# Designing a minibinder for the Activator of Hsp90 ATPase-like protein of Abyssicoccus albus

Target: MTYEYPEIFEMDKKYYVVFKKTFDASPSKVFECITKQTSQWNEMIHFDQVKDGSNFTLQLDETNSSSLTLPILSVSNDELLKLEWPKGYVQFDLHSQSPISTMCSLTQVSETLSNRLIHDITNWHVALINIEQMLLDANHQYDNDDYKPLYDYYVKEMNAL

Starting binder: DDWNEEAFRTFPPELQRLLRLLRREARRAARRDGREFRRIRAAIREVFEQAAGRRLTDPEGAYLVHQALKKHGLPELSRQ

Predicted starting complex, target first:
């Protein structure tokens, strides 16, 4: 199994996790998958309205026993979605390469290196796999089969730091 | 991930020269002065913005600056 791994680095006392992925779809189609079909790529993030000054809900565990309401920090339709996140933020950047091709950069910035960050990285990788499948297959359903092998990889990667 | 020499060669010659200078100065500043190092990183980001013809978001800028400095063996100064 071949995965597309992120660049992980520290700069200015913050940790950056940067995924880059090209999707065979328009920026508007990709943005729609991200913001309106969220449950098909992530089970913890819930949007109502996606605009500057709105909030979203982040569930902090699988039991739904705790959640945060966090601001959507910036939105530019079909181009940018920036979300506040515990200890930092997460940002999607979409750039059209053609009418049917989009370069997506997905970045998490974190002030801390923690076990939560390892889970976050794993979840973002799984998210990108699901988004790609959503764009290729209209009947796609959320699939987290890749979580365990990716998590095991990131535990080793982050502990070797 | 190595420096992308092909992309670099598409920059206007003045930006290529400036970027080479800034990378060399970043190497020197990394040993001496964190404030100077941050200023040089900001200048490198501006070169990338000029080459792109647009503003970069902060994550985009951080990534490109990291890539530009990583290839020349600069230590990850805030790593650890």
């Amino acid at each position: 199994m071949t995965y597309e791994y992120p660049e992980i680095f520290e700069m200015d006392k913050k940790y950056y996790v940067v995924f880059k992925k090209t999707f065979d779809a328009s920026p508007s189609k990709v943005f729609e998958c991200i913001t309106k079909q969220t449950s098909q790529w992530n089970e913890m993030i819930h949007f109502d309205q996606v605009k500057d000054g709105s909030n979203f809900t982040l569930q902090l565990d699988e039991t739904n026993s705790s959640s945060l309401t966090l601001p959507i920090l910036s939105v530019s339709n079909d181009e940018l979605l920036k979300l506040e996140w515990p200890k930092g933020y997460v940002q999607f950047d979409l750039h059209s390469q053609s009418p049917i091709s989009t370069m997506c950069s997905l970045t998490q910035v974190s002030e801390t290196l923690s076990n939560r960050l390892i889970h976050d990285i794993t979840n973002w990788h799984v998210a990108l796999i699901n988004i790609e499948q959503m764009l290729l297959d209209a009947n796609h359903q959320y699939d987290n089969d890749d979580y365990k092998p990716l998590y095991d990889y990131y535990v080793k990667e982050m502990n070797a730091l | 991930d190595d420096w992308n020499e092909e992309a670099f060669r598409t920059f206007p010659p003045e930006l290529q020269r400036l970027l080479r200078l800034l990378r060399r100065e970043a190497r020197r500043a990394a040993r001496r002065d964190g404030r100077e190092f941050r200023r040089i990183r900001a200048a490198i980001r501006e070169v990338f913005e000029q080459a792109a013809g647009r503003r970069l978001t902060d994550p985009e800028g951080a990534y490109l600056v990291h890539q530009a400095l990583k290839k020349h063996g600069l230590p990850e100064l805030s790593r650890q």

All complexes here are modeled, so structures and binding outcomes alike are predictions, not measurements.

## P59D

What does P59D do to binding?

Prediction: It impairs binding, so the starting design remains the running best. In the binder's fourth helix, P59 rests against target Y89, Q91 and T107. Aspartate instead forms a salt bridge with target K14 and hydrogen bonds to Y16 and Y89, but the pose shifts and binder Y63 leaves target K20. The new polar contacts apparently cannot replace proline's compact fit.

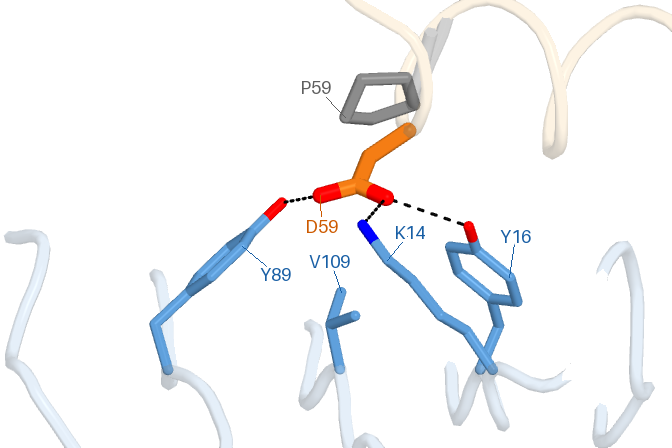
P59D with the old binder overlaid on the new pose, showing the old side chain in gray, the new in orange and target K14, Y16, Y89 and V109 in blue. Each close-up shows one of several predicted models, with close polar atoms joined by dashes; the description keeps to bonds found in a majority of the models.

## Y63W

What outcome would you anticipate from Y63W?

Prediction: Essentially no change, and Y63 stays. Tryptophan keeps this fourth-helix position's contacts with target V18 and K20 and also reaches E7. Either aromatic ring seems to cover the patch adequately.

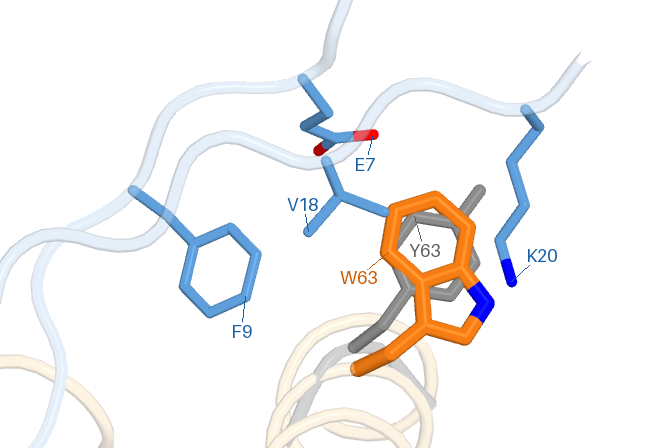
Y63W beside target E7, F9, V18 and K20.

## Q67E

Is Q67E likely to hurt the interaction?

Prediction: No, it probably stays the same, and Q67 is retained. One helical turn along, binder Q67 only grazes target E7. Glutamate puts like charges close together, but perhaps at an edge where water softens the repulsion.

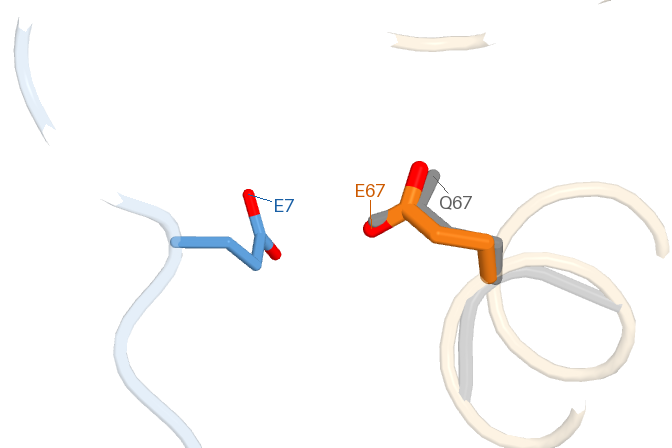
Q67E near target E7.

## R41H

Is the R41H variant the better binder?

Prediction: No, it is comparable and is set aside. R41, in the binder's third helix, forms a salt bridge with target D12, whereas histidine lies against target M11. The two contacts may be of similar worth.

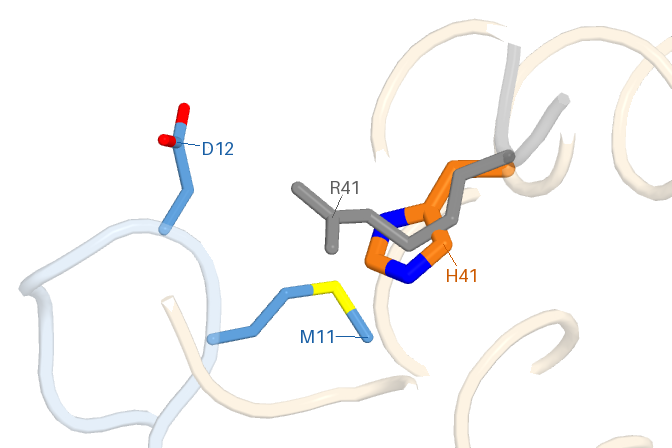
R41H with target M11 and D12.

## R38I

How does R38I affect binding?

Prediction: It leaves binding about the same, so R38 remains. Arginine and isoleucine both merely brush target D12 from the third helix, suggesting that this position contributes little.

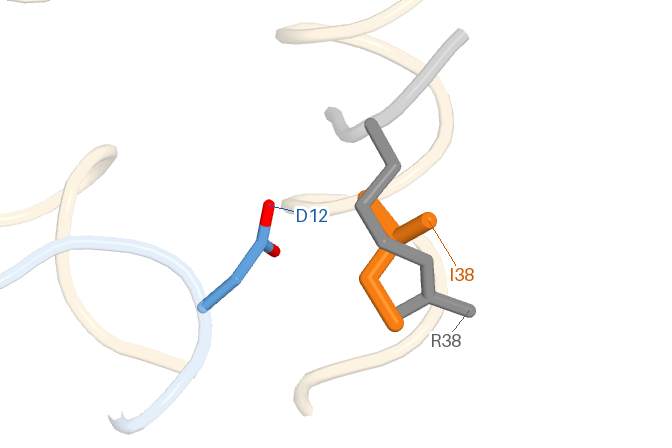
R38I near target D12.

## A62G

What would you expect from A62G?

Prediction: A large decline, and the change is dropped. Binder A62 nestles against target F9 and Y16. With glycine, the binder cannot be placed reliably. Losing the methyl group probably removes a snug nonpolar contact, and glycine's flexibility may also loosen the fourth helix.

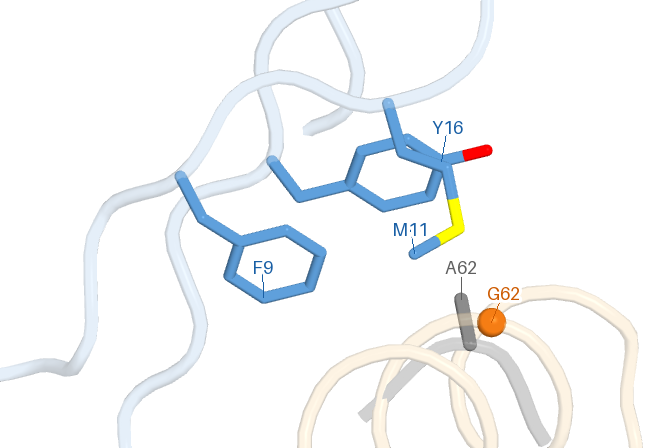
A62G with target F9, M11 and Y16.

## Y63N

Would Y63N harm the interaction?

Prediction: Yes, it likely does, so tyrosine stays. Asparagine touches target F9 and V18 but loses K20. Since tryptophan is tolerated here, the site appears to prefer a broad aromatic surface to a short polar side chain.

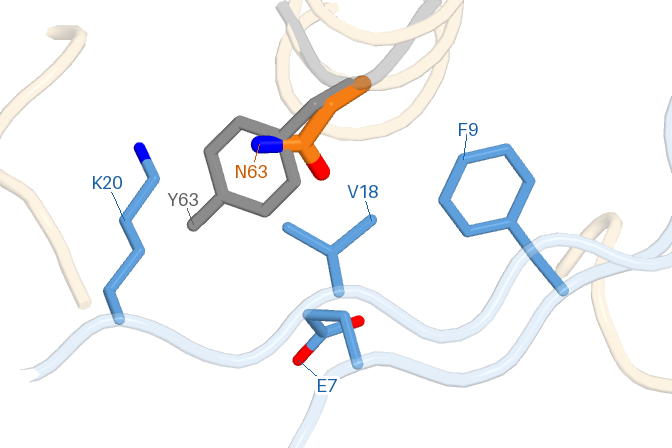
Y63N beside target E7, F9, V18 and K20.

## H66K

Does H66K make a better binder?

Prediction: No, a far worse one, and it is discarded. In the fourth helix, H66 lies against target E7 and F9 and hydrogen bonds to E7. Lysine could in principle pair with that glutamate, yet no dependable binding arrangement emerges. A flexible, charged chain may be a poor substitute for a ring beside F9.

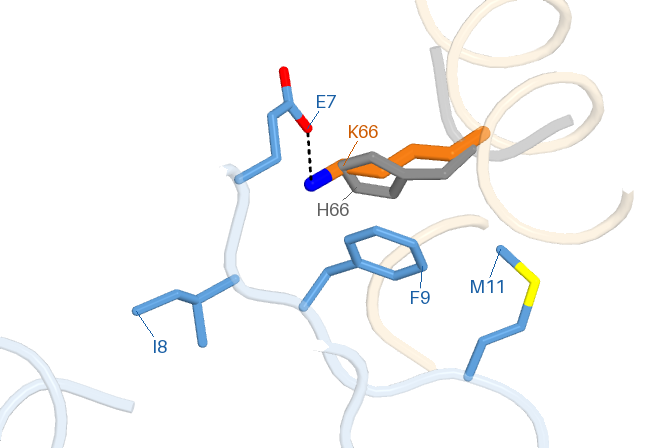
H66K with target E7, I8, F9 and M11.

## H66Y

What effect does H66Y have on binding?

Prediction: It enhances binding, and this variant becomes the running best. Tyrosine gives up the hydrogen bond to target E7 but stays against F9, where a larger aromatic ring plausibly fits well. Binder Q67 now hydrogen bonds to E7, while binder R38 and D58 gain contact with target D12 and Y16, respectively.

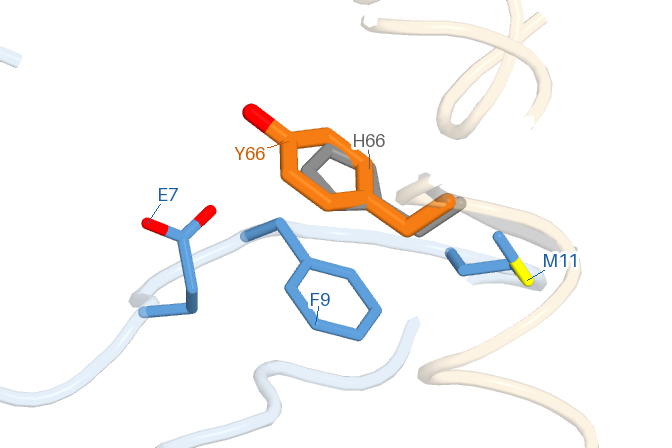
H66Y with target E7, F9 and M11.

## R17Y

What do you anticipate if R17Y is added?

Prediction: An improvement, making H66Y+R17Y the running best. R17, in the binder's second helix, has no lasting contact with the target. Tyrosine leans against target D12 and hydrogen bonds to it. Nearby, binder E14 gains a salt bridge to target K14 and a hydrogen bond to Y16, and binder L18 meets target M11. Engaging this helix seems to outweigh the contacts that binder R38 and R41 lose, including R41's salt bridge.

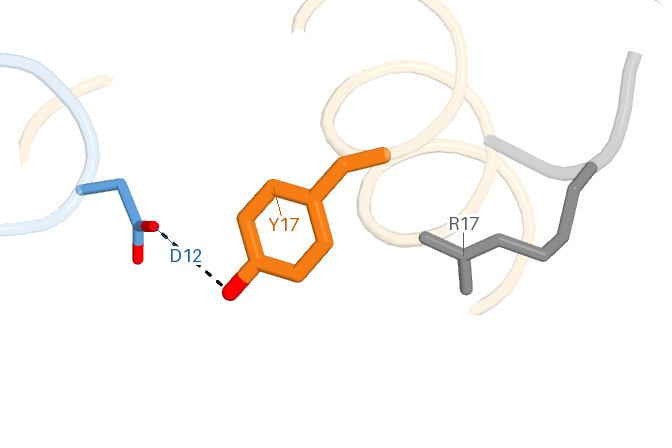
R17Y near target D12, with the old binder overlaid on the new pose.

## L18W

Is L18W likely to weaken the interaction?

Prediction: Yes, severely, so L18 is kept. Leucine touches target M11, and tryptophan touches both M11 and D12. Although hydrogen bonds appear elsewhere, binder E14 loses its bond to target Y16, binder Y17 loses its close fit against D12, and binder Y66 leaves M11. The bulky ring probably disturbs its neighbors' placement.

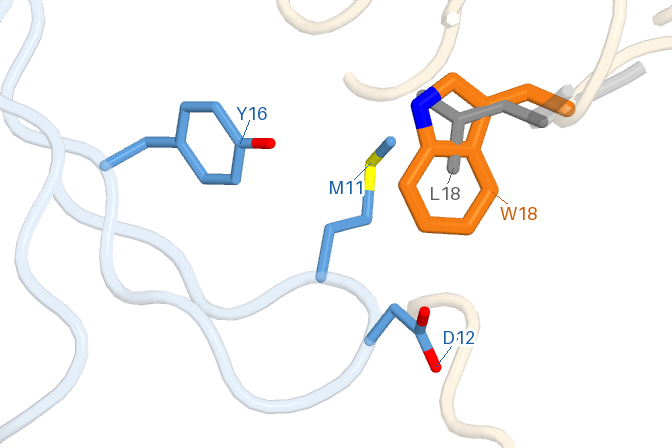
L18W with target M11, D12 and Y16.

## V65I

Does V65I outperform the running best?

Prediction: No, the two are comparable, and V65 stays. Both branched, nonpolar side chains reach target M11 from the fourth helix, and the extra carbon brings no evident benefit.

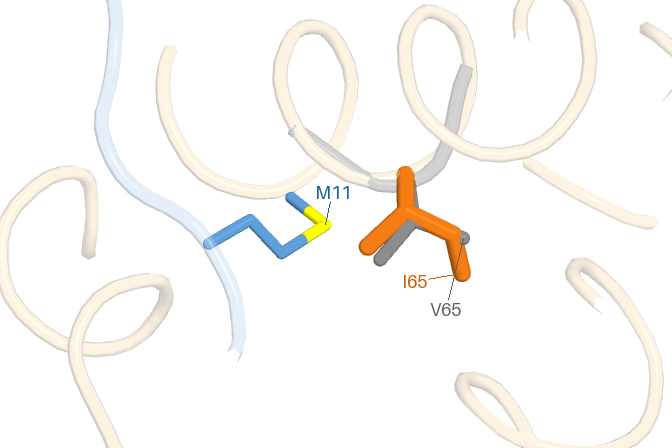
V65I beside target M11.

## Y66R

What does Y66R do to binding?

Prediction: It greatly impairs binding and is not carried forward. In the running best, Y66 contacts target E7, F9 and M11. Arginine, like lysine earlier, leaves the binder's placement uncertain. Together, the variants suggest that a ring matters more here than a charge complementary to E7.

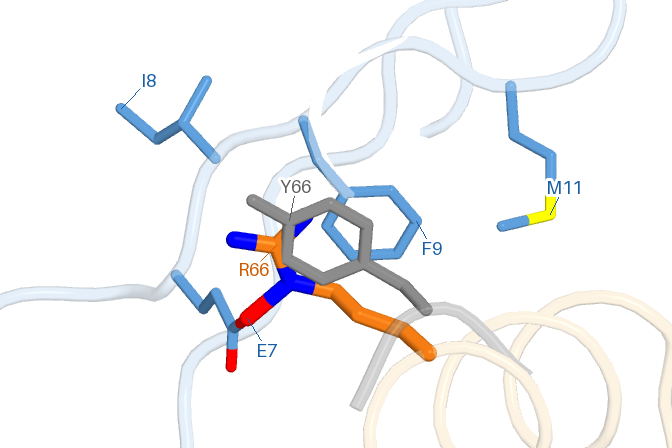
Y66R with target E7, I8, F9 and M11.

## S78L

What outcome would you expect from S78L?

Prediction: An improvement, so H66Y+R17Y+S78L becomes the running best. In the binder's terminal loop, serine hydrogen bonds to the backbone of target E10. Leucine loses that bond but keeps the contact with target M11 and a backbone-to-backbone hydrogen bond with D12. Binder R79 gains a salt bridge to E10, while binder Y66 loses touch with M11. Leucine's larger nonpolar surface may suit the methionine better.

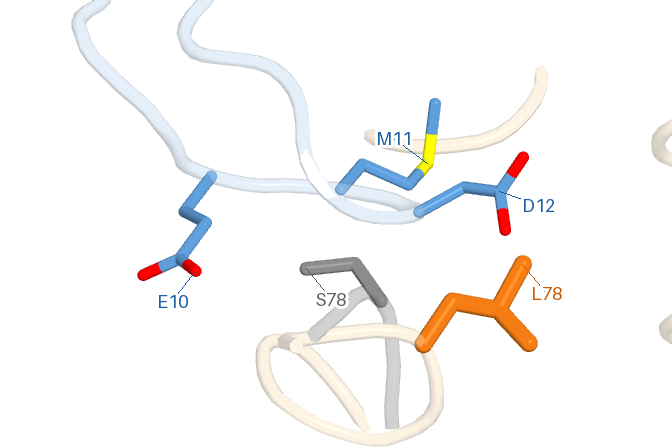
S78L with target E10, M11 and D12.

## Q80N

Would Q80N hurt the interaction?

Prediction: No, it probably stays the same, and Q80 is retained. The binder's last residue only skims target E10, D12 and K13. The shorter asparagine settles against K13, a peripheral contact that appears to add little.

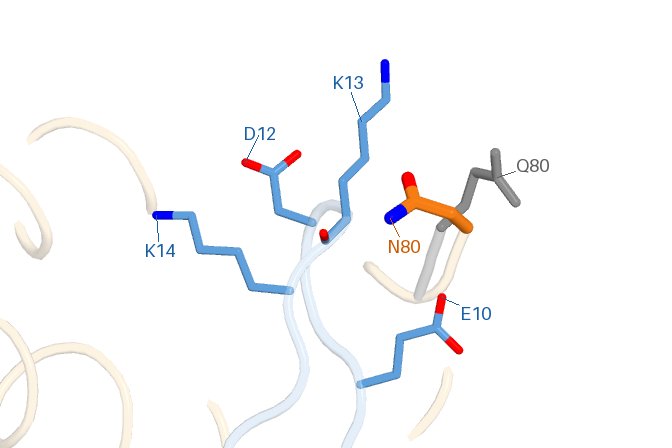
Q80N near target E10, D12, K13 and K14.

## What this target wants from a binder

The best design overall is R17Y+H66Y+S78L, predicted to bind far better than the start, with a confidently modeled interface.

Final binder: DDWNEEAFRTFPPELQYLLRLLRREARRAARRDGREFRRIRAAIREVFEQAAGRRLTDPEGAYLVYQALKKHGLPELLRQ

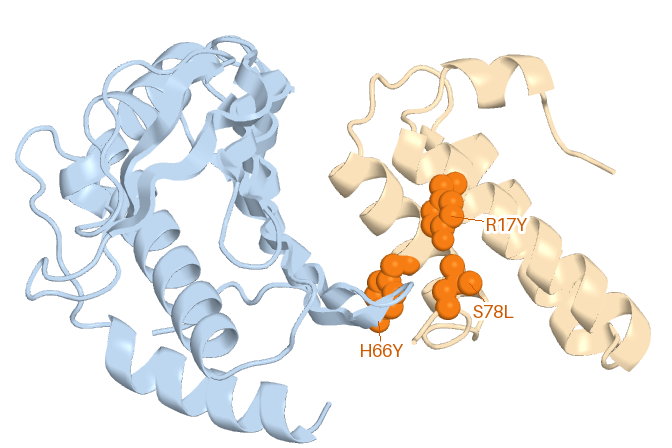
The final complex, with the target in pale blue, the binder in pale orange and side chains that differ from the start as orange spheres.

The predictions favor a binder whose fourth helix fits closely against the target's strands. That means proline at binder position 59 against target Y89, Q91 and T107, alanine at 62 against Y16, a large aromatic at 63 over V18 and K20, and tyrosine at 66 beside F9.

Around target M11, they favor moderately sized nonpolar side chains: leucine at binder positions 18 and 78, and valine or isoleucine at 65. Binder Y17 supplies a ring and a hydrogen bond to target D12. Salt bridges from binder E14, K70 and R79 to target K14, E7 and E10, respectively, complete the modeled interface, though no variant tests them directly.

The changes tried at binder positions 38, 41, 67 and 80 make little predicted difference. Those to avoid are aspartate at 59, glycine at 62, asparagine at 63, lysine or arginine at 66, and tryptophan at 18.